The target was a DUF427 domain-containing protein from Pseudomonadota, possibly one domain of a longer chain: MNQQSTRHSASDHPIVIHRHRARVTVRVGSQIVADTCKALTVHEATLPLALYIPREDVNMALLERSIHRTHCPYKGDAHYYSTFADGTWLDNVAWTYETPLPQVAQIKGHLSFYPDRIDEIIEEPFA

The starting binder was a nanobody of 119 residues: EVQLVESGGGVVQPGGSLRLSCAASGSIDAIIAMAWYRQAPGKQRELVALITSGGRIISADSVKGRFTISRVNAKDTVYLQMNSLRPEDTALYYCYMRVESGGEARDYWGQGTLVTVSS

Folding the sequences together gives this model.
Amino acid sequence: MNQQSTRHSASDHPIVIHRHRARVTVRVGSQIVADTCKALTVHEATLPLALYIPREDVNMALLERSIHRTHCPYKGDAHYYSTFADGTWLDNVAWTYETPLPQVAQIKGHLSFYPDRIDEIIEEPFA
Amino acid sequence: EVQLVESGGGVVQPGGSLRLSCAASGSIDAIIAMAWYRQAPGKQRELVALITSGGRIISADSVKGRFTISRVNAKDTVYLQMNSLRPEDTALYYCYMRVESGGEARDYWGQGTLVTVSS
Repeated sequence: MNQQSTRHSASDHPIVIHRHRARVTVRVGSQIVADTCKALTVHEATLPLALYIPREDVNMALLERSIHRTHCPYKGDAHYYSTFADGTWLDNVAWTYETPLPQVAQIKGHLSFYPDRIDEIIEEPFA
Repeated sequence: EVQLVESGGGVVQPGGSLRLSCAASGSIDAIIAMAWYRQAPGKQRELVALITSGGRIISADSVKGRFTISRVNAKDTVYLQMNSLRPEDTALYYCYMRVESGGEARDYWGQGTLVTVSS
């Protein structure tokens, strides 16, 4: 009932956003860095599926803002976060679009994590 | 390039206090973490306390309640207040900083300052 999809232009770079139908938990080292029932699923062109987690469900105290920046012509300017876990720094493990382009405005206030740069992303489908 | 200079080491009796300081100089865009490590003779270097730019603090269990790390961002300086010192705290104490410059993060270490706790 609460499934919501937003489809952007049917050009050669389609972006589809919908409510993710699972609880999502992100672990880095021994710490749970995110735990949400309100994640967004973003399907973007040929890119791997990305989960966007509301900032209020992320333990931002465990993350340090990096000076690293990138630009996506379809989503806008990305900011990155790093963290210290198990005696080492993990650089640029998460990103966010603070001022996303209008076509993807839904991802404002959300973070996404690189699965290969953190320890675990656990999904528990809703019953 | 970045250089770290420690000070404040010395000889103190058990139960005493010392304050270590470390200042960074050189080409610094941001310091994302500052820390103190220590190495006793014959032992591996270990983290004592770390403070991030966001204010997150991580301390070794062996020093919790006795040692306090703090930083002064305007001076690129980190401090370690060491209270209730014990003979097992005897070690060479190293300043550490993780510094961002030119889009890269790098680790920098000081030369060390010796702390000796003896009767």

The site comprised the target's M60 to R69, running from helix through strand into loop, along with strand residues S82 to F84 and W89 and the loop residue D91. The nanobody met F84 with its framework and CDR2, E64 with CDR2, W89 with CDR1 and CDR3, and S66, I67 and D91 with CDR3.

All structures and outcomes here came from computer prediction, and none was measured in a laboratory. Each round mutated the parent, the best design so far, and was judged against it. Both chains are numbered sequentially, without an antibody numbering scheme.

Round 1 combined I32P in CDR1 with Y96V in CDR3. The binder's I32 lay against the target's W89, and Y96 hydrogen-bonded to the same tryptophan. The pair was predicted to diminish binding sharply, and the variant could not be placed reliably. Proline may have distorted the loop, while valine cannot form tyrosine's side-chain hydrogen bond.

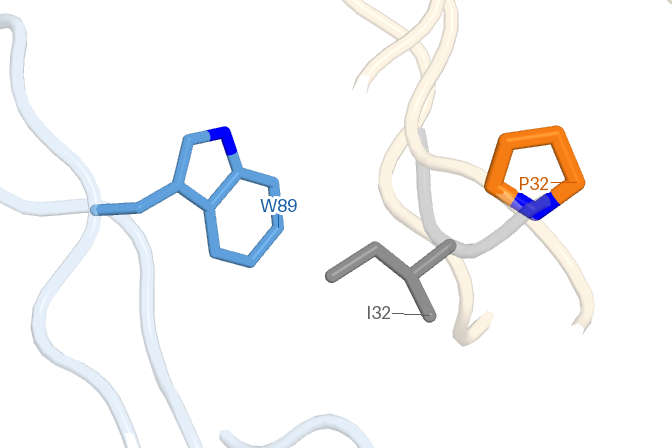
I32P near W89, overlaid on the parent's pose, with the old side chain gray, the new one orange and target residues blue. These views use one predicted model apiece and draw its polar contacts as dashes; a bond that most other predictions lack is treated as absent in the text.

Round 2 made R98L and E100D in CDR3. R98 rested on the target's W89 and formed a salt bridge with D91, while E100 hydrogen-bonded to S66 and the I67 backbone. The result was a large predicted loss, with no dependable binding mode. Leucine offers a greasy surface but no charge to pair with D91, a plausible cause.

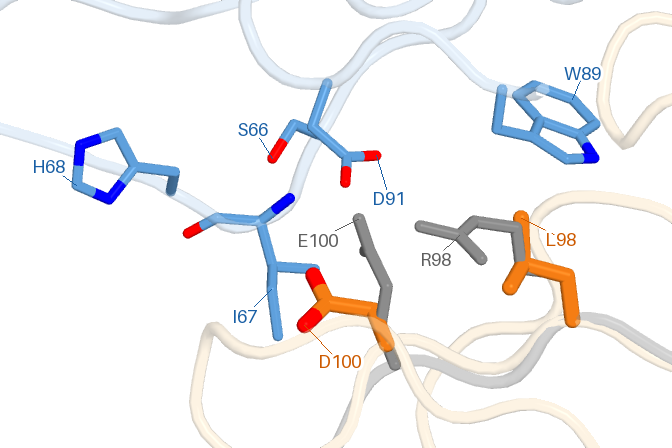
R98L and E100D on the parent's pose, with target S66, I67, H68, W89 and D91.

Round 3 brought S53W, I58V and R98W. In CDR2, S53 hydrogen-bonded to the target's E64 and I58 touched F84, while R98 engaged W89 and D91. The variant scored far below the parent, and its placement was uncertain. Removing the positive charge beside D91 was again a suspect, though the other mutations could also have contributed.

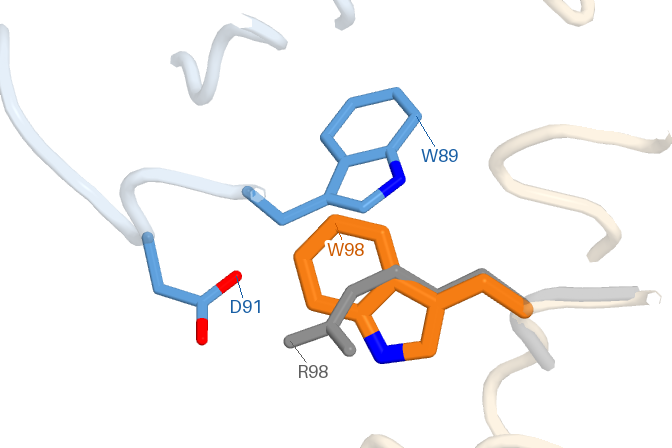
R98W on the parent's pose, beside target W89 and D91.

Round 4 introduced I32R, G54N and G103Y. I32 touched the target's W89, G54 bonded to E64 through its backbone, and G103 in CDR3 only grazed I67. Together they were expected to enhance affinity greatly, and the variant became the parent. R32 kept the W89 contact, reached S82 and formed a salt bridge with D91. N54 retained the backbone bond, leaned on E64 and hydrogen-bonded to the L63 backbone, while Y103 met H68. Arginine probably suited its place because its long stem can cover a ring while its tip pairs with an acid, but the gain belonged to all three mutations jointly.

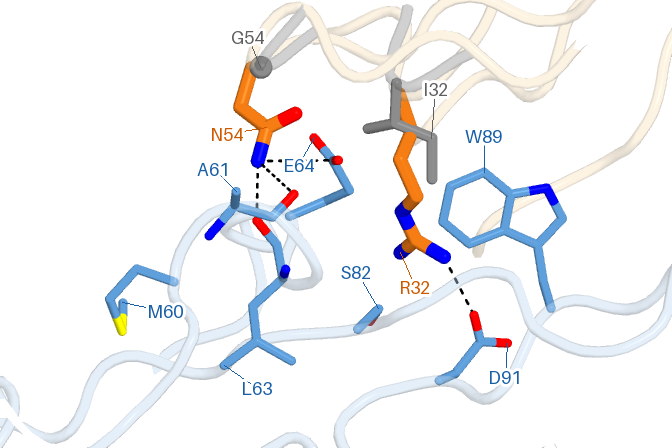
I32R and G54N among target residues including L63, E64, S82, W89 and D91.

Round 5 tested R98I and E100P. R98 still contacted the target's W89 and D91, and E100 lay along S66 and I67, bonding to the latter's backbone. The mutations were predicted to be very harmful, leaving no credible complex. Neither nonpolar replacement could be expected to reproduce those polar interactions.

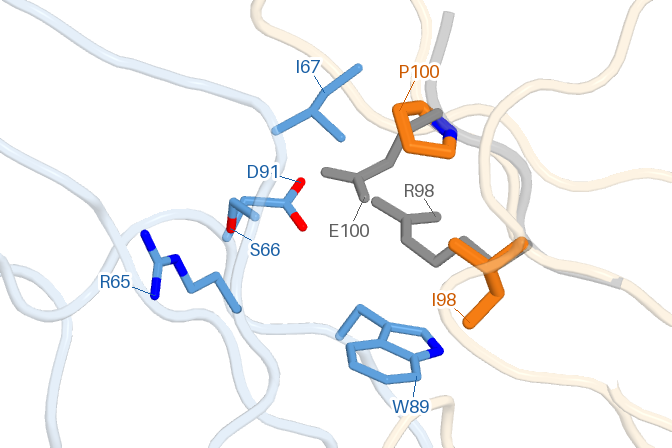
R98I and E100P on the parent's pose, near target S66, I67, W89 and D91.

Round 6 joined N54T, R56S and R98Q. N54 bonded to the target's L63 and E64, R56 in CDR2 touched L62 and bonded to the F84 backbone, and R98 paired with D91. A steep predicted loss followed, with the binder's position unresolved. All three replacements were polar, so polarity alone seemed insufficient without the original reach or charge.

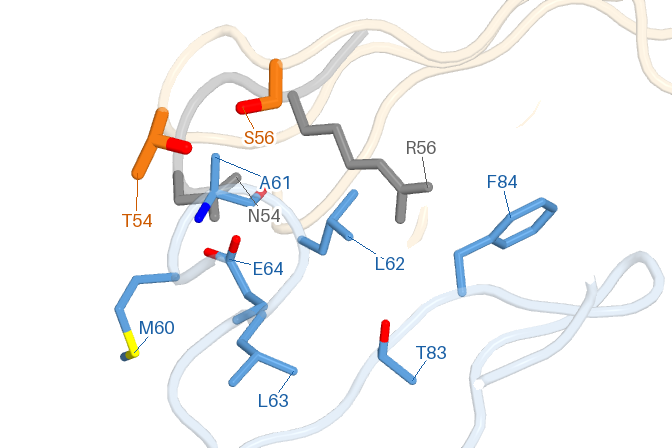
R56S and N54T with target residues including L62, L63, E64 and F84.

Round 7 made R32V and Y103S. R32 contacted the target's S82, W89 and D91, and Y103 lay against H68. The variant scored below the parent. V32 touched E64 and W89 but formed no salt bridge, S103 hardly reached H68, and N54 no longer leaned on E64. The smaller side chains apparently preserved the binding mode while giving up useful contacts.

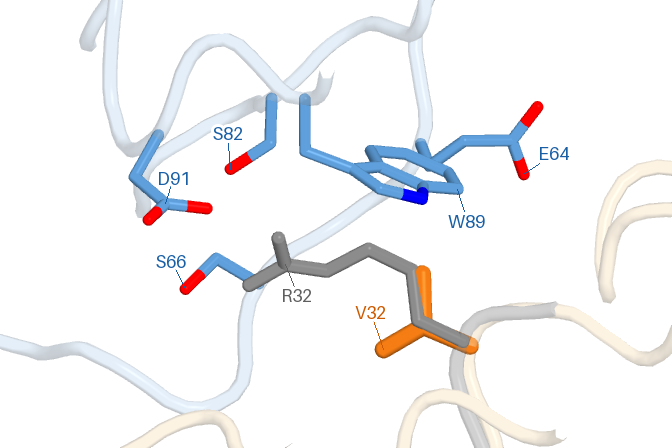
R32V with target E64, S66, S82, W89 and D91.

Round 8 paired E100D with G102R in CDR3. E100 touched the target's S66 and I67, whereas G102 only brushed I67. The pair was predicted to boost binding, and both mutations were carried forward. D100 kept the contact and backbone bond with I67, and R102 used its own backbone to bond to H68. R32 gained a hydrogen bond to S82, although Y103 left H68. Since aspartate was acceptable here, R98L became the likelier culprit in round 2, albeit on a different parent.

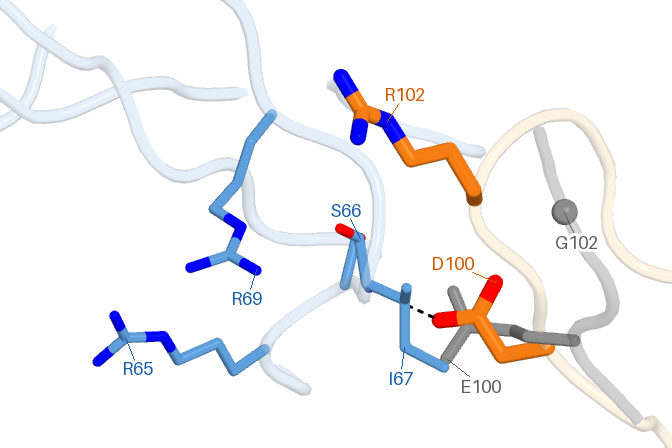
E100D and G102R beside target R65, S66, I67 and R69.

Round 9 combined R32K, R56Y and Y96I. R32 now contacted the target's E64, S82, W89 and D91, R56 engaged L62 and F84, and Y96 only skimmed W89. The set was expected to reduce affinity severely, and no trustworthy pose emerged. Lysine preserves charge but lacks arginine's broad hydrogen-bonding tip, although the accompanying mutations prevented a fair test of it.

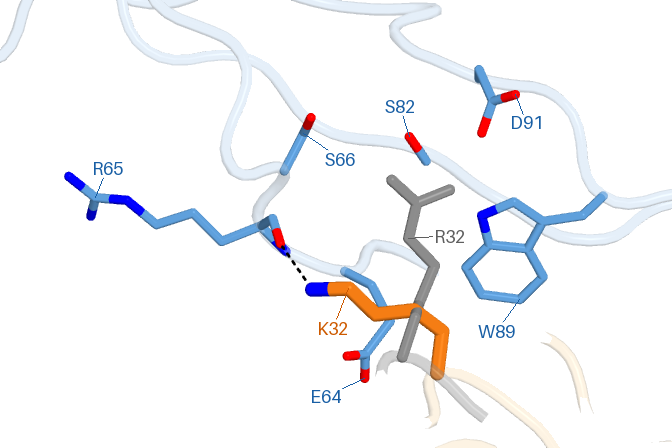
R32K with target residues including E64, S82, W89 and D91.

Round 10 tried Y96G and S101R in CDR3. Y96 had only slight contact with the target's W89, as did S101 with I67 and H68. The outcome was a predicted loss. G96 made no lasting contact and R101 merely grazed I67, while the bonds from R32 to S82 and R102 to H68 disappeared. The effect may have been indirect, through a change in loop shape.

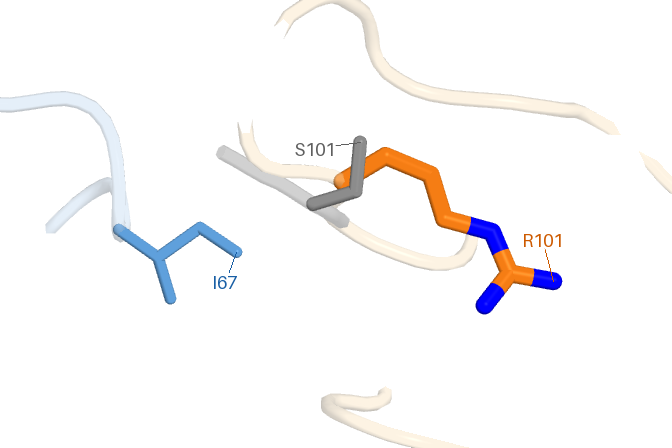
S101R near target I67.

Round 11 made N54W and R102D. N54 bonded to the target's L63 and E64, and the R102 backbone bonded to H68. This variant scored well below the parent and had no reliable orientation. Tryptophan may have been too bulky to take asparagine's place, and aspartate put another negative charge near the binder's D100.

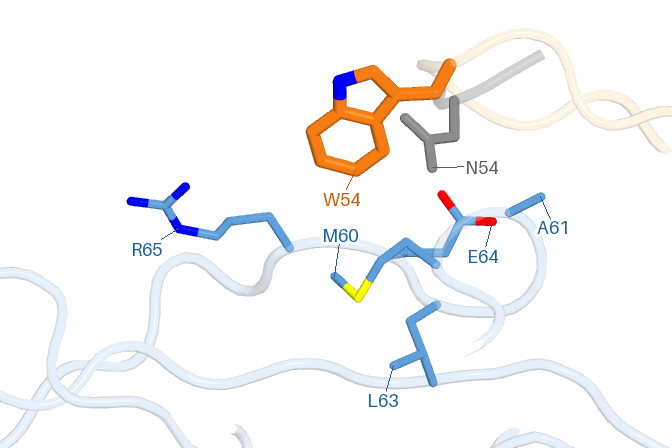
N54W with target M60, A61, L63, E64 and R65.

Round 12 introduced R32E and N54Y. R32 formed a salt bridge with the target's D91, and N54 sat against E64 while bonding to L63. The pair was predicted to be highly harmful, and the complex was poorly defined. Glutamate near the acidic E64 and D91 would probably be repelled, and tyrosine may have crowded the neighboring strand.

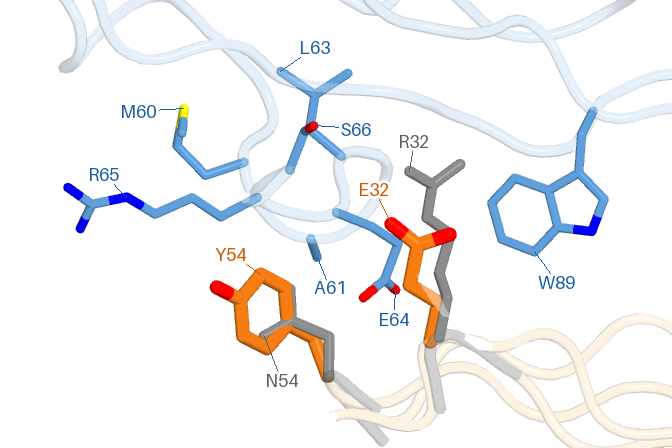
N54Y and R32E with target residues including L63, E64 and W89.

Round 13 brought T52N, S101T and A105Y. T52 in CDR2 touched and hydrogen-bonded to the target's E64. In CDR3, S101 lay at the fringe of I67 and H68, and A105 at that of D91. Binding was predicted to diminish greatly, with no convincing placement. Disturbing T52 was one possible cause, but the contacts could not settle the matter.

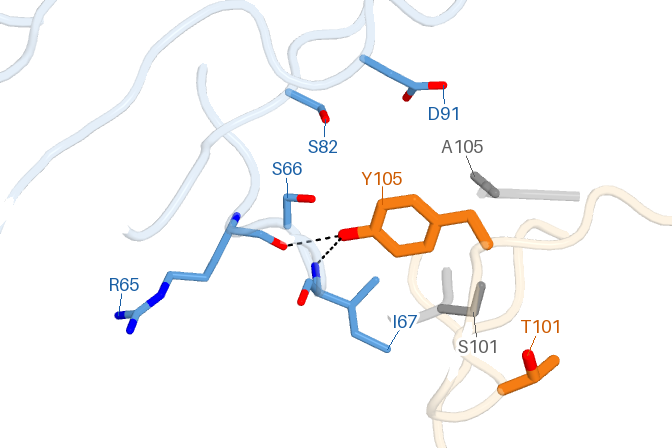
A105Y and S101T with target residues including S66, I67 and D91.

Round 14 tested D100L and S101M. D100 touched the target's I67 and bonded to its backbone, while S101 was peripheral. These were expected to reduce affinity substantially. L100 still touched I67 but lost the hydrogen bond, and M101 found no stable partner. R32 lost E64, S82 and W89, although Y96 regained its bond to W89. The acid at position 100 may have helped hold the wider interface in register.

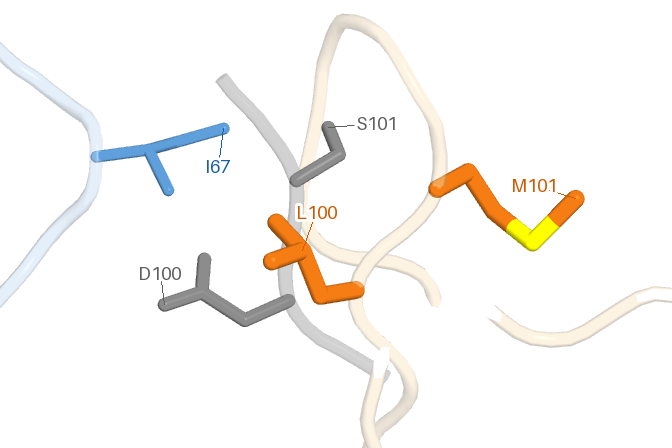
D100L and S101M near target I67, with the parent overlaid on the variant's pose.

Round 15 paired R56D with R102N. R56 lay on the target's L62 and bonded to the F84 backbone, and R102 bonded to H68. The predicted loss was large, and the pose was in doubt. Aspartate is short and normally cannot donate a side-chain hydrogen bond, so it was probably a poor substitute at position 56.

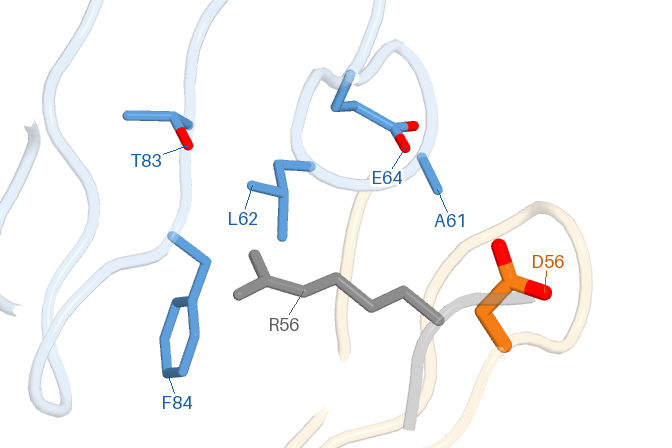
R56D with target A61, L62, E64, T83 and F84.

Round 16 made S53R and R102M. S53 hydrogen-bonded to the target's E64, and R102 held H68 through its backbone. The pair was predicted to be helpful, and the variant became the parent. R53 scarcely touched E64, but M102 kept the H68 bond and settled against I67, while Y96 bonded to W89 again. Methionine's flexible, nonpolar chain plausibly suited the isoleucine, though its contribution was not separated from that of R53.

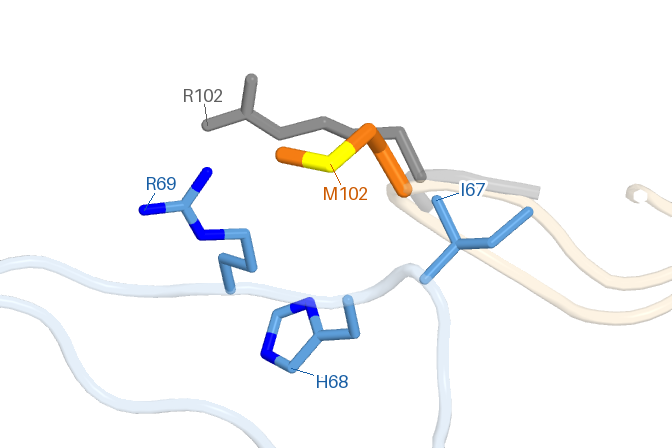
R102M beside target I67, H68 and R69.

Round 17 combined R32P and M102G. R32 contacted the target's E64, W89 and D91, and M102 engaged I67 and H68. The variant scored far below the parent. P32 had no persistent contact, G102 only brushed I67, and Y96 lost its bond to W89. A new bond from R56 to the L62 backbone apparently could not offset a weaker hold by both loops.

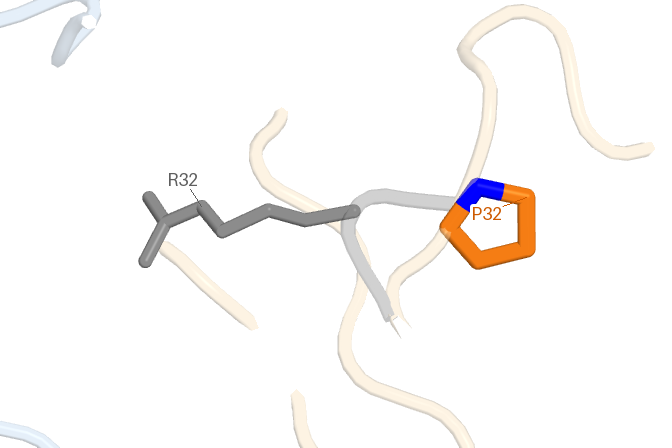
R32P, with the parent overlaid on the variant's pose and no target residue close enough to be drawn.

Round 18 tried N54R and R56S. N54 hydrogen-bonded to the target's E64 and the L63 backbone, while R56 engaged L62 and F84. The pair was predicted to diminish binding strongly. R54 bonded to the backbones of M60 and L63 and still touched E64, but no longer bonded to it. S56 bonded to the A61 backbone in place of arginine's contacts, and Y96 lost its bond to W89. The new bonds toward the helix seemed a poor exchange for those to the strands.

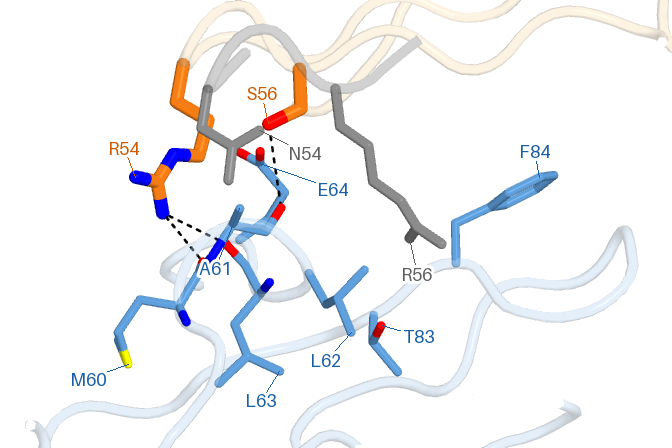
N54R and R56S with target residues including M60, A61, L63, E64 and F84.

The best design overall was the round 16 variant, carrying I32R, S53R, G54N, E100D, G102M and G103Y. It scored far above the start, with a confidently predicted interface: EVQLVESGGGVVQPGGSLRLSCAASGSIDAIRAMAWYRQAPGKQRELVALITRNGRIISADSVKGRFTISRVNAKDTVYLQMNSLRPEDTALYYCYMRVDSMYEARDYWGQGTLVTVSS

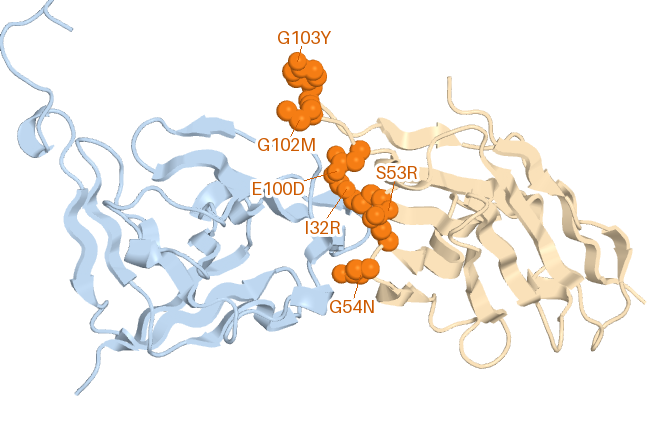
The final complex, with the target pale blue, the binder pale orange and side chains differing from the start as orange spheres.

Because mutations always came in groups, the preferences at single positions remained inferences. Around the target's W89 and D91, the predictions favored arginines at binder positions 32 and 98, each able to cover the ring and pair with the acid, with A33 and Y96 also meeting W89. The target's F84 was covered by the nonpolar L47, L50 and I58, none tested alone, while the long R56 reached its backbone and L62. Along L63 and E64, the predictions favored compact hydrogen-bonding residues, T52 and N54. At I67 and H68, they favored a short acid at 100 and methionine at 102, which combined nonpolar contact with a backbone bond.

The predictions disfavored variants that replaced R56 or R98, put proline or an acid at 32, put a bulky residue at 54, or made 100 nonpolar. Overall, they favored a binder that covered the target's exposed hydrophobic side chains while also pairing with the acids and backbone beside them.